Learning to design a minibinder for alkyl hydroperoxide reductase

The target is alkyl hydroperoxide reductase: MLAASAFKGKPLLLNFWATWCPPCVEELPLIDNFFLQNKAKGWQVLALAVDQAAPVTRFLTQSPLSFSVALAGFPGVEVSKSLGNSSGALPFTVVFGSSGHVLHRKMGKLTADDLGVWVSLPV

The starting binder is: SSIRERYLRQLKKLVKRAEVWSPDIIAMIVLVAMLFSDDEEEAREARRQLEREFPEFRKLVEADQ

Structure prediction before any mutation:
């Protein structure tokens, strides 16, 4: 179980995804590379699966990730809407700075350019 | 189930009012999302942590008066 206190005072990339969402799955390696390249600088990454435990477990067994994944059932879409995901579509990414400001939001699949710009800005 | 929905509504109020999202708000977002996990242990621990760490999510004895 992830401790919520682990995210305090650090920049966080929060990603909403699902195993049944092909563009979500396609972007995971890009996010994994971002995390591995930036964790020493204090960056945190958490992916919230709008999904069920069994398919997520099967997916992660076959395709391990270096960052944390947690489950958020179907109402997790409502949480993403509260964060500015007006459509409720996946994938959706929010970046929080170390002070808690939302620095970036992206509706849809991330690109290397998105992540490159985000990491270059103050956190 | 009703407690999870109540906490989601509480989160929405807190988020709606926030112009600056503190680290505490981020933690609340993650924990409220995890309340809806079909992994019972994950959901139970998330509720426990929410109620332990954040007074906004503590059970009120007089809520039904």
């Amino acid at each position: 179980m992830l401790a919520a206190s682990a995210f305090k005072g650090k920049p966080l990339l929060l990603n909403f995804w699902a195993t049944w969402c092909p563009p979500c799955v396609e972007e995971l390696p890009l996010i994994d590379n971002f995390f591995l390249q930036n964790k020493a600088k204090g960056w945190q990454v958490l992916a919230l699966a709008v999904d069920q435990a069994a398919p997520v477990t099967r997916f992660l067994t076959q395709s391990p990730l270096s960052f944390s994944v947690a489950l958020a059932g179907f109402p997790g879409v409502e949480v993403s809407k509260s964060l500015g995901n007006s459509s409720g579509a996946l994938p959706f990414t929010v970046v929080f700075g170390s002070s808690g400001h939302v620095l970036h939001r992206k509706m849809g699949k991330l690109t290397a350019d998105d992540l490159g710009v985000w990491v270059s800005l103050p956190v | 189930s009703s407690i999870r929905e109540r906490y989601l509504r509480q989160l929405k109020k807190l988020v709606k009012r926030a112009e600056v999202w503190s680290p505490d708000i981020i933690a609340m977002i993650v924990l409220v999302a995890m309340l809806f996990s079909d992994d019972e242990e994950e959901a139970r621990e998330a509720r426990r942590q929410l109620e332990r760490e954040f007074p906004e999510f503590r059970k009120l004895v007089e809520a039904d008066q």

Every structure and every effect on binding described here is a computational prediction, not a measurement.

Q: Were the binder to carry L11R and E42K, how would it fare against the parent sequence, meaning the best design so far (initially the starting binder)?

A: It is predicted to fare worse. The binder's Leu11, in helix 1, grazes the target's Val79, while Glu42, in helix 3, rests against the target's Leu71 and hydrogen-bonds to its backbone. With both positions positively charged, the design has no reliable pose, and neither mutation can be blamed alone.

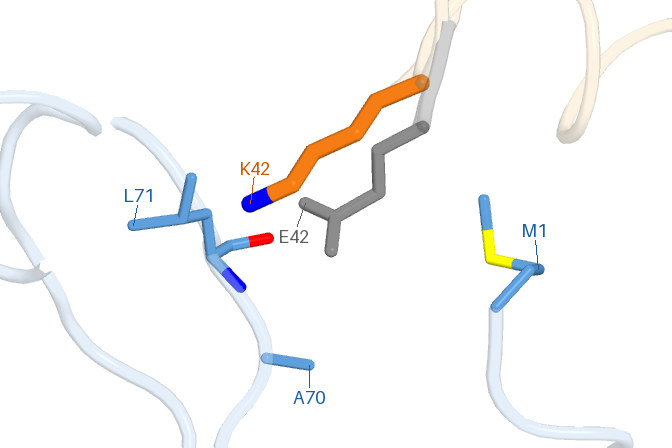
E42K is laid onto the parent's pose near target Met1, Ala70 and Leu71, with the old side chain gray, the new one orange and target residues blue. Each close-up shows one of several predicted models, with close polar atoms joined by dashes; some don't hold up in repeat predictions, and the text doesn't count them.

Q: Does the design with I29V and S37M bind more tightly or more loosely than the parent sequence?

A: More loosely, by prediction. Ile29, in binder helix 2, meets the target's Leu83, and Ser37, in the following loop, meets its Leu71. Valine may reach less far and methionine may crowd the loop, but the new contacts are uncertain and the effects cannot be separated.

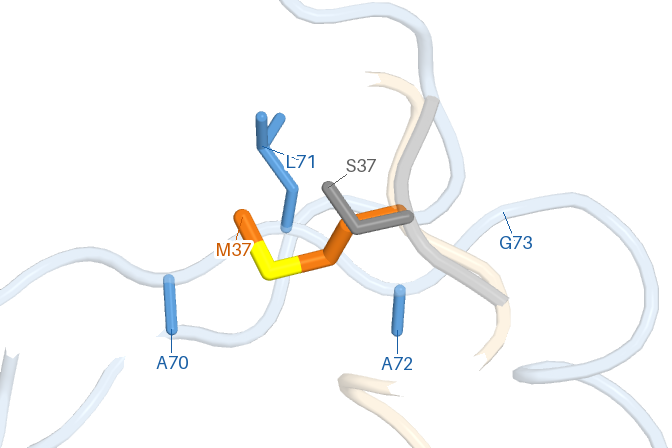
S37M is laid onto the parent's pose beside target Ala70, Leu71, Ala72 and Gly73.

Q: Assume E42M is introduced. Is binding predicted to drop?

A: Yes, it is predicted to drop. Methionine's side chain cannot reproduce glutamate's hydrogen bond to the backbone of target Leu71. However, no dependable pose emerges, so the contacts do not establish that as the cause.

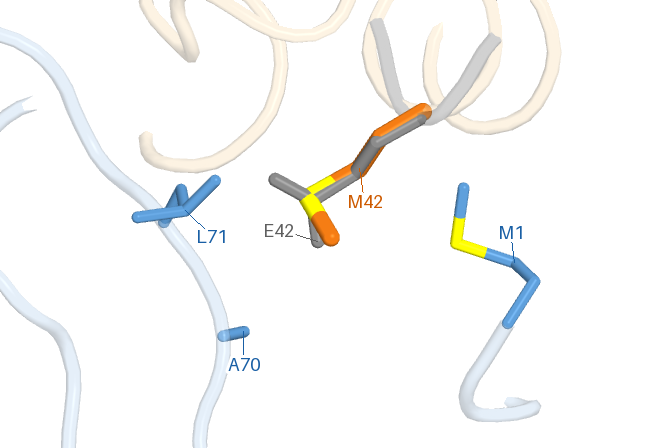
E42M is overlaid on the parent's pose with target Met1, Ala70 and Leu71.

Q: If A33T and Q49M were made, would binding suffer?

A: Yes, modelled binding suffers. Ala33, in binder helix 2, sits against the target's Val79, while Gln49, in helix 3, only skims the target's Leu2, Ala3 and Ala4. Threonine's branched side chain may need more room than alanine's spot offers, though the design cannot be placed reliably and either mutation could be responsible.

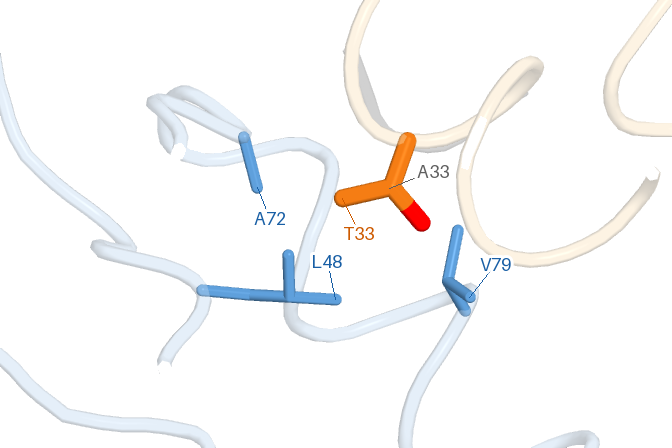
A33T is shown with target Leu48, Ala72 and Val79.

Q: Is the pair E42Q and Q49K likely to harm binding?

A: No, it is predicted to be neutral, and the parent sequence stays. Gln42 gives up the backbone hydrogen bond and only brushes the target's Met1 and Leu71. The binder's Lys49 and Leu31 both settle against target Met1, while its Asp24 loses a salt bridge to target Lys8. These gains and losses may roughly cancel.

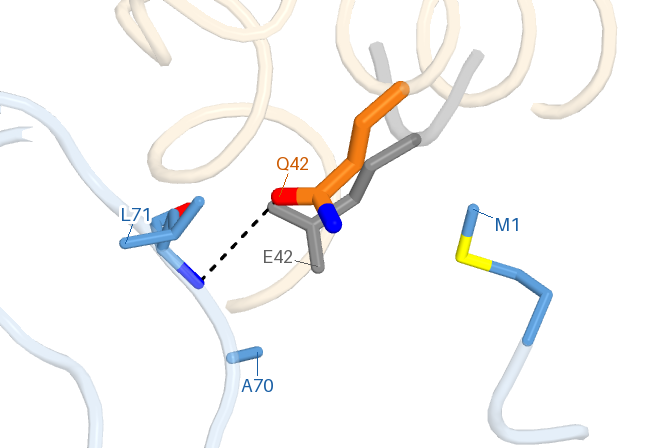
E42Q is shown with target Met1, Ala70 and Leu71.

Q: What is the binding outcome of S37D with E42F?

A: A predicted reduction. The binder's Ser37 and Glu42 both lean on Leu71, in a target strand. The design brings a negative charge and an aromatic ring to this hydrophobic residue, and its placement becomes too uncertain to show which matters.

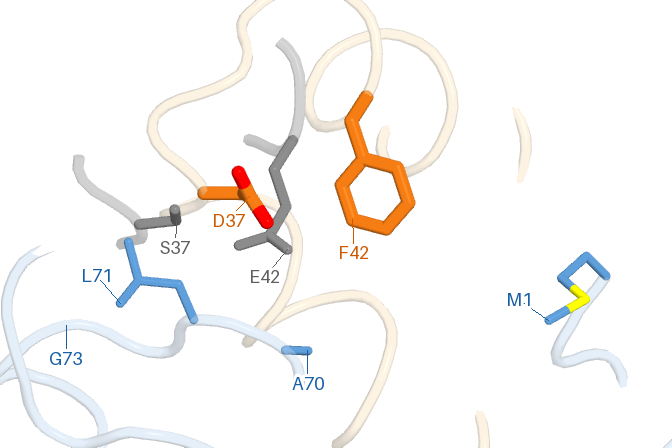
E42F and S37D appear with target Met1, Ala70, Leu71 and Gly73.

Q: Were the binder to carry E42F alone, how would it fare?

A: It is expected to be on par with the parent sequence, which is retained. Phe42 lacks the hydrogen bond but lies against the target's Ala70 and Leu71, and binder Gln49 gains a hydrogen bond to the backbone of target Leu2. These contacts may compensate. Since phenylalanine is tolerated, S37D is the likely liability in the previous design, perhaps because it puts a charge against a hydrophobic surface.

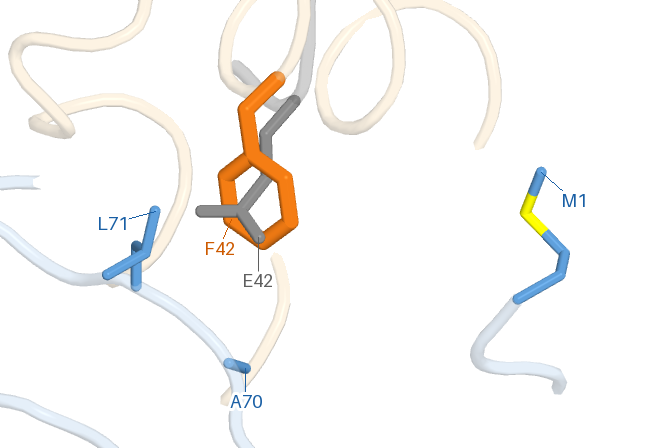
E42F is shown with target Met1, Ala70 and Leu71.

Q: Does L8I make the binder hold more tightly or more loosely?

A: More loosely, according to the prediction. Leu8, in binder helix 1, makes only glancing contact with the target's Glu78 and Val79, and the isoleucine design has no trustworthy pose. Such light contacts explain little, though isoleucine's branch near the backbone may suit the helix less well.

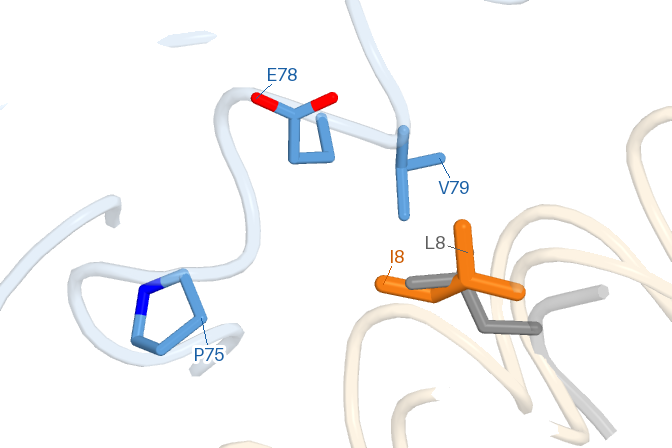
L8I appears with target Pro75, Glu78 and Val79.

Q: Suppose V30F is introduced. Is binding predicted to drop?

A: Yes, a drop is predicted. Val30, in the middle of binder helix 2, presses against Leu46 in a target strand. Phenylalanine is also hydrophobic, but its rigid ring may be too large for the space. Without a reliable pose, that remains an inference.

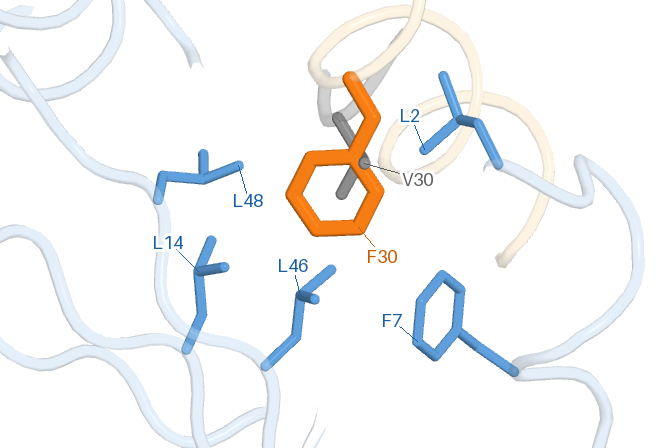
V30F is shown among target Leu2, Phe7, Leu14, Leu46 and Leu48.

Q: If W21P were made, would binding suffer?

A: No, predicted binding improves greatly, and this design becomes the parent sequence. Trp21, in the binder loop before helix 2, contacts the target's Leu83, Phe96 and Val102. Pro21 rests on target His101 instead, and binder Ile29 now reaches Phe96. Proline may stiffen the loop, and removing the bulky tryptophan may let helix 2 seat better. A side chain that touches more of the target is not always the more useful one.

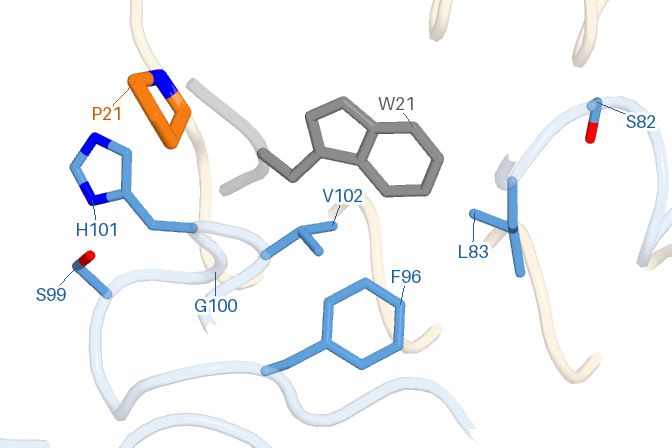
W21P is shown with target residues including Leu83, Phe96, His101 and Val102.

Q: Is A33V likely to be harmful?

A: Yes, it is predicted to be very harmful. Ala33 presents just a methyl group to the target's Val79, and with valine there the binder finds no convincing placement. Threonine, tried earlier in a pair, has a similar shape, which suggests that the problem is bulk more than polarity.

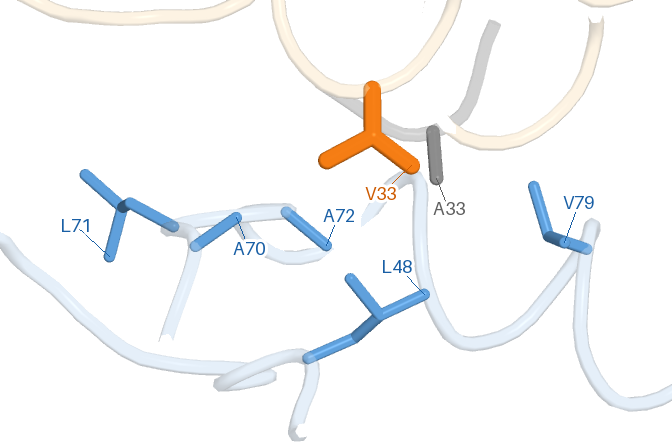
A33V appears with target Leu48, Ala70, Leu71, Ala72 and Val79.

Q: What is the binding outcome of V30I?

A: A predicted improvement, so V30I joins W21P in the parent sequence. Val30 by now contacts the target's Ala4 and Leu46, and Ile30 keeps these while extending to Phe7. Binder Ala27 also gains contact with target Lys8, although Pro21 slips off target His101. An extra carbon seems to fill a hydrophobic space that phenylalanine probably overfills.

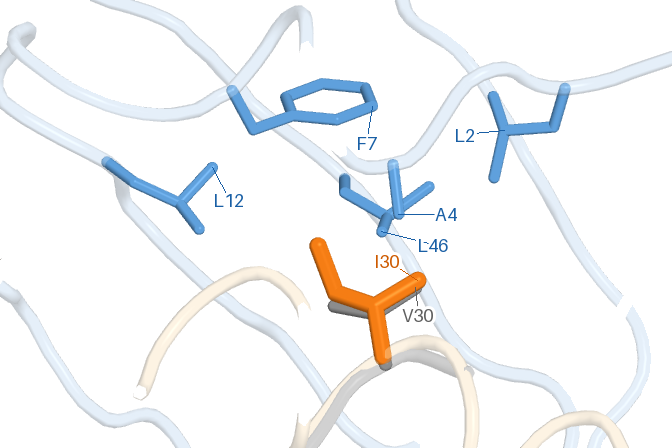
V30I is shown among target Leu2, Ala4, Phe7, Leu12 and Leu46.

Q: Were the binder to carry A27W and Q49M, how would it fare?

A: Far worse, by prediction. Ala27, in binder helix 2, fits against the target's Ala4 and Lys8, whereas Trp27 spreads over Leu2, Ala3, Ala4 and Phe7. In the current parent, Gln49 hydrogen-bonds to the backbone of target Leu2 and Ala4, but Met49 only grazes that end of the chain. Other contacts shift too, with binder Ile29 trading target Phe96 for Val79. A wedging tryptophan, the lost hydrogen bonds or both could be responsible.

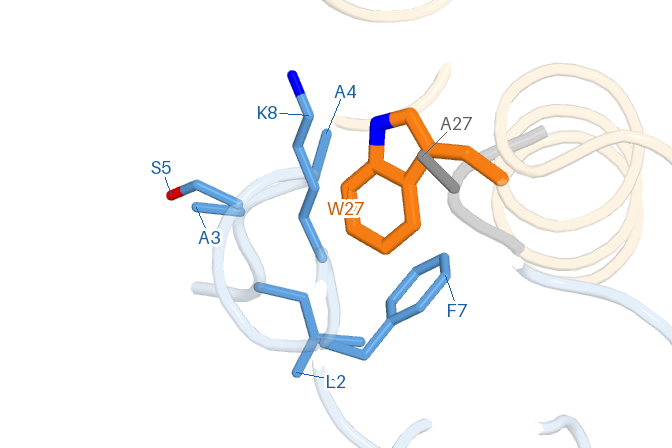
A27W appears with target residues including Leu2, Ala4, Phe7 and Lys8.

Q: Does the design with R47E and R52E bind more tightly or more loosely?

A: It is predicted to bind more tightly, and both mutations enter the parent sequence. Neither position, in binder helix 3, holds a lasting contact with the target before or after, although binder Pro21 now nestles against target Gly100 and His101. Replacing arginines with glutamates makes the binder more negative, which might alter long-range attraction or its own fold. Direct contacts do not explain the gain, and neither mutation can be credited alone.

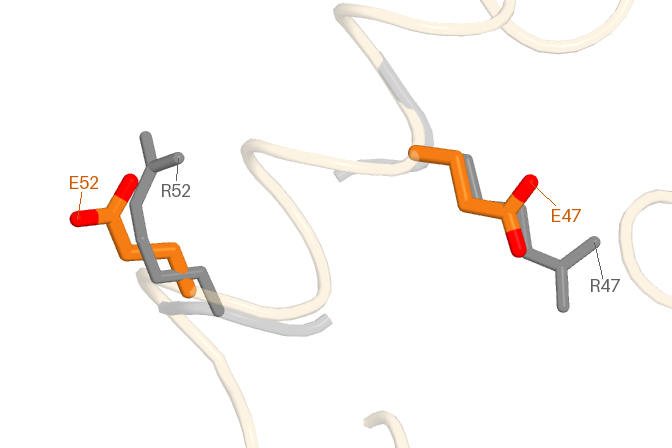
R47E and R52E are shown, with no target residue near enough to draw.

Q: Assume A18S and V20A are introduced. Is binding predicted to drop?

A: No, it is predicted to stay level, and the mutations are not kept. Both lie in the binder loop before helix 2, and neither the old nor the new side chains engage the target consistently. That may be why modest changes are tolerated here.

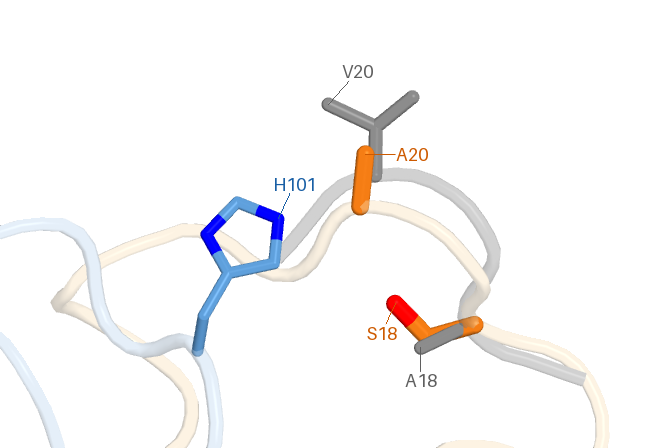
V20A and A18S appear with target His101.

Q: If A33I were made, would binding suffer?

A: Yes, computed binding suffers greatly. Ala33 meets the target's Val79, but Ile33 lies against Ala72 and Pro75 instead. Binder helix 1 picks up contacts, while in helix 2 Pro23 loses target Lys8 and Ser99, and Ile26 loses target Gly100. The larger side chain seems to lever helix 2 out of its seat, consistent with the valine and threonine designs.

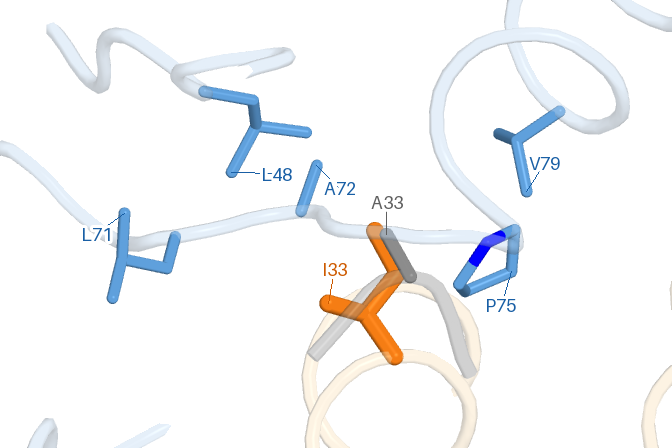
A33I is shown with target Leu48, Leu71, Ala72, Pro75 and Val79.

Q: Is L11V likely to harm binding?

A: Yes, harm is predicted. The binder's Leu11 lightly touches target Val79, whereas the shorter Val11 keeps no regular contact, and binder Ile26 loses its hold on target Phe7. Leucine favors helices more than valine does, so it may help by supporting the binder's shape.

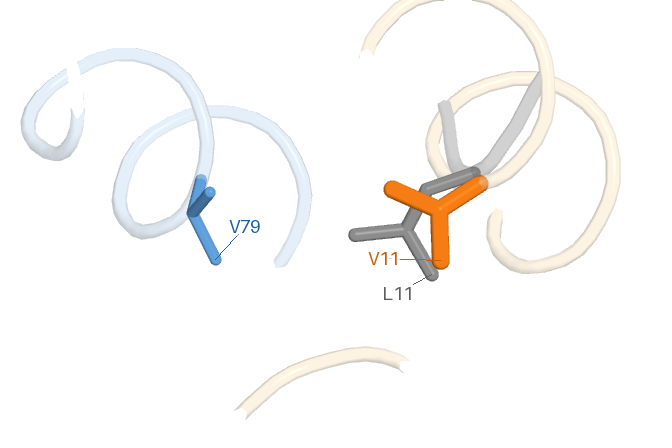
L11V is shown with target Val79.

Q: What is the binding outcome of Q49R?

A: A large predicted reduction. Gln49 hydrogen-bonds to the target's backbone at Leu2 and Ala4, and the arginine design has no dependable pose. Glutamine can both donate and accept hydrogen bonds, while the longer arginine side chain only donates, so it probably cannot substitute. Lysine is tolerated in the earlier pairing with E42Q, but that design's parent lacks these bonds.

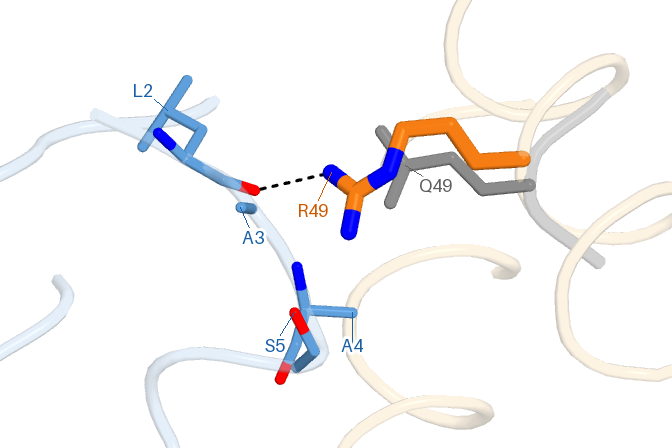
Q49R appears with target Leu2, Ala3, Ala4 and Ser5.

The best design overall carries W21P, V30I, R47E and R52E. It has a confidently modelled interface and is predicted to bind far better than the starting binder.

Its sequence is: SSIRERYLRQLKKLVKRAEVPSPDIIAMIILVAMLFSDDEEEAREAERQLEEEFPEFRKLVEADQ

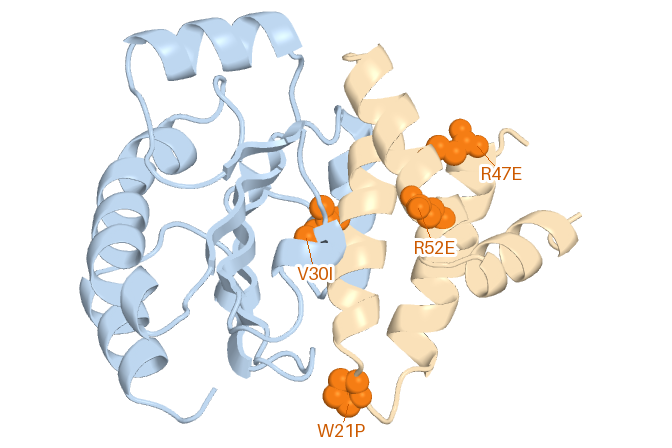
The final complex shows the target in pale blue and the binder in pale orange, with side chains that differ from the start as orange spheres.

The predictions favor a binder that lays a closely fitted hydrophobic helix on this target. Binder Ile26, Ile29 and Ile30 together cover the target's Phe7, Leu46, Leu83 and Phe96, while Leu31, Met34 and Phe36 extend that face. Size matters: position 30 does best with isoleucine, position 33 with alanine, and loop position 21 with proline in place of tryptophan.

Around this face, the favored design uses polar side chains. Binder Lys12 and Asp24 form salt bridges with target Glu78 and Lys8, and binder Asp38, Glu42 and Gln49 hydrogen-bond to the target's backbone, although position 42 also tolerates phenylalanine in the starting binder. Leucines at binder positions 8 and 11 are preferred, as is the pair of glutamates at 47 and 52, away from the interface.

The predictions argue against phenylalanine at binder position 30, larger branched residues at 33, methionine at 42, arginine at 49 and probably aspartate at 37. Tryptophan at 27 with methionine at 49 is also disfavored, though only tested as a pair.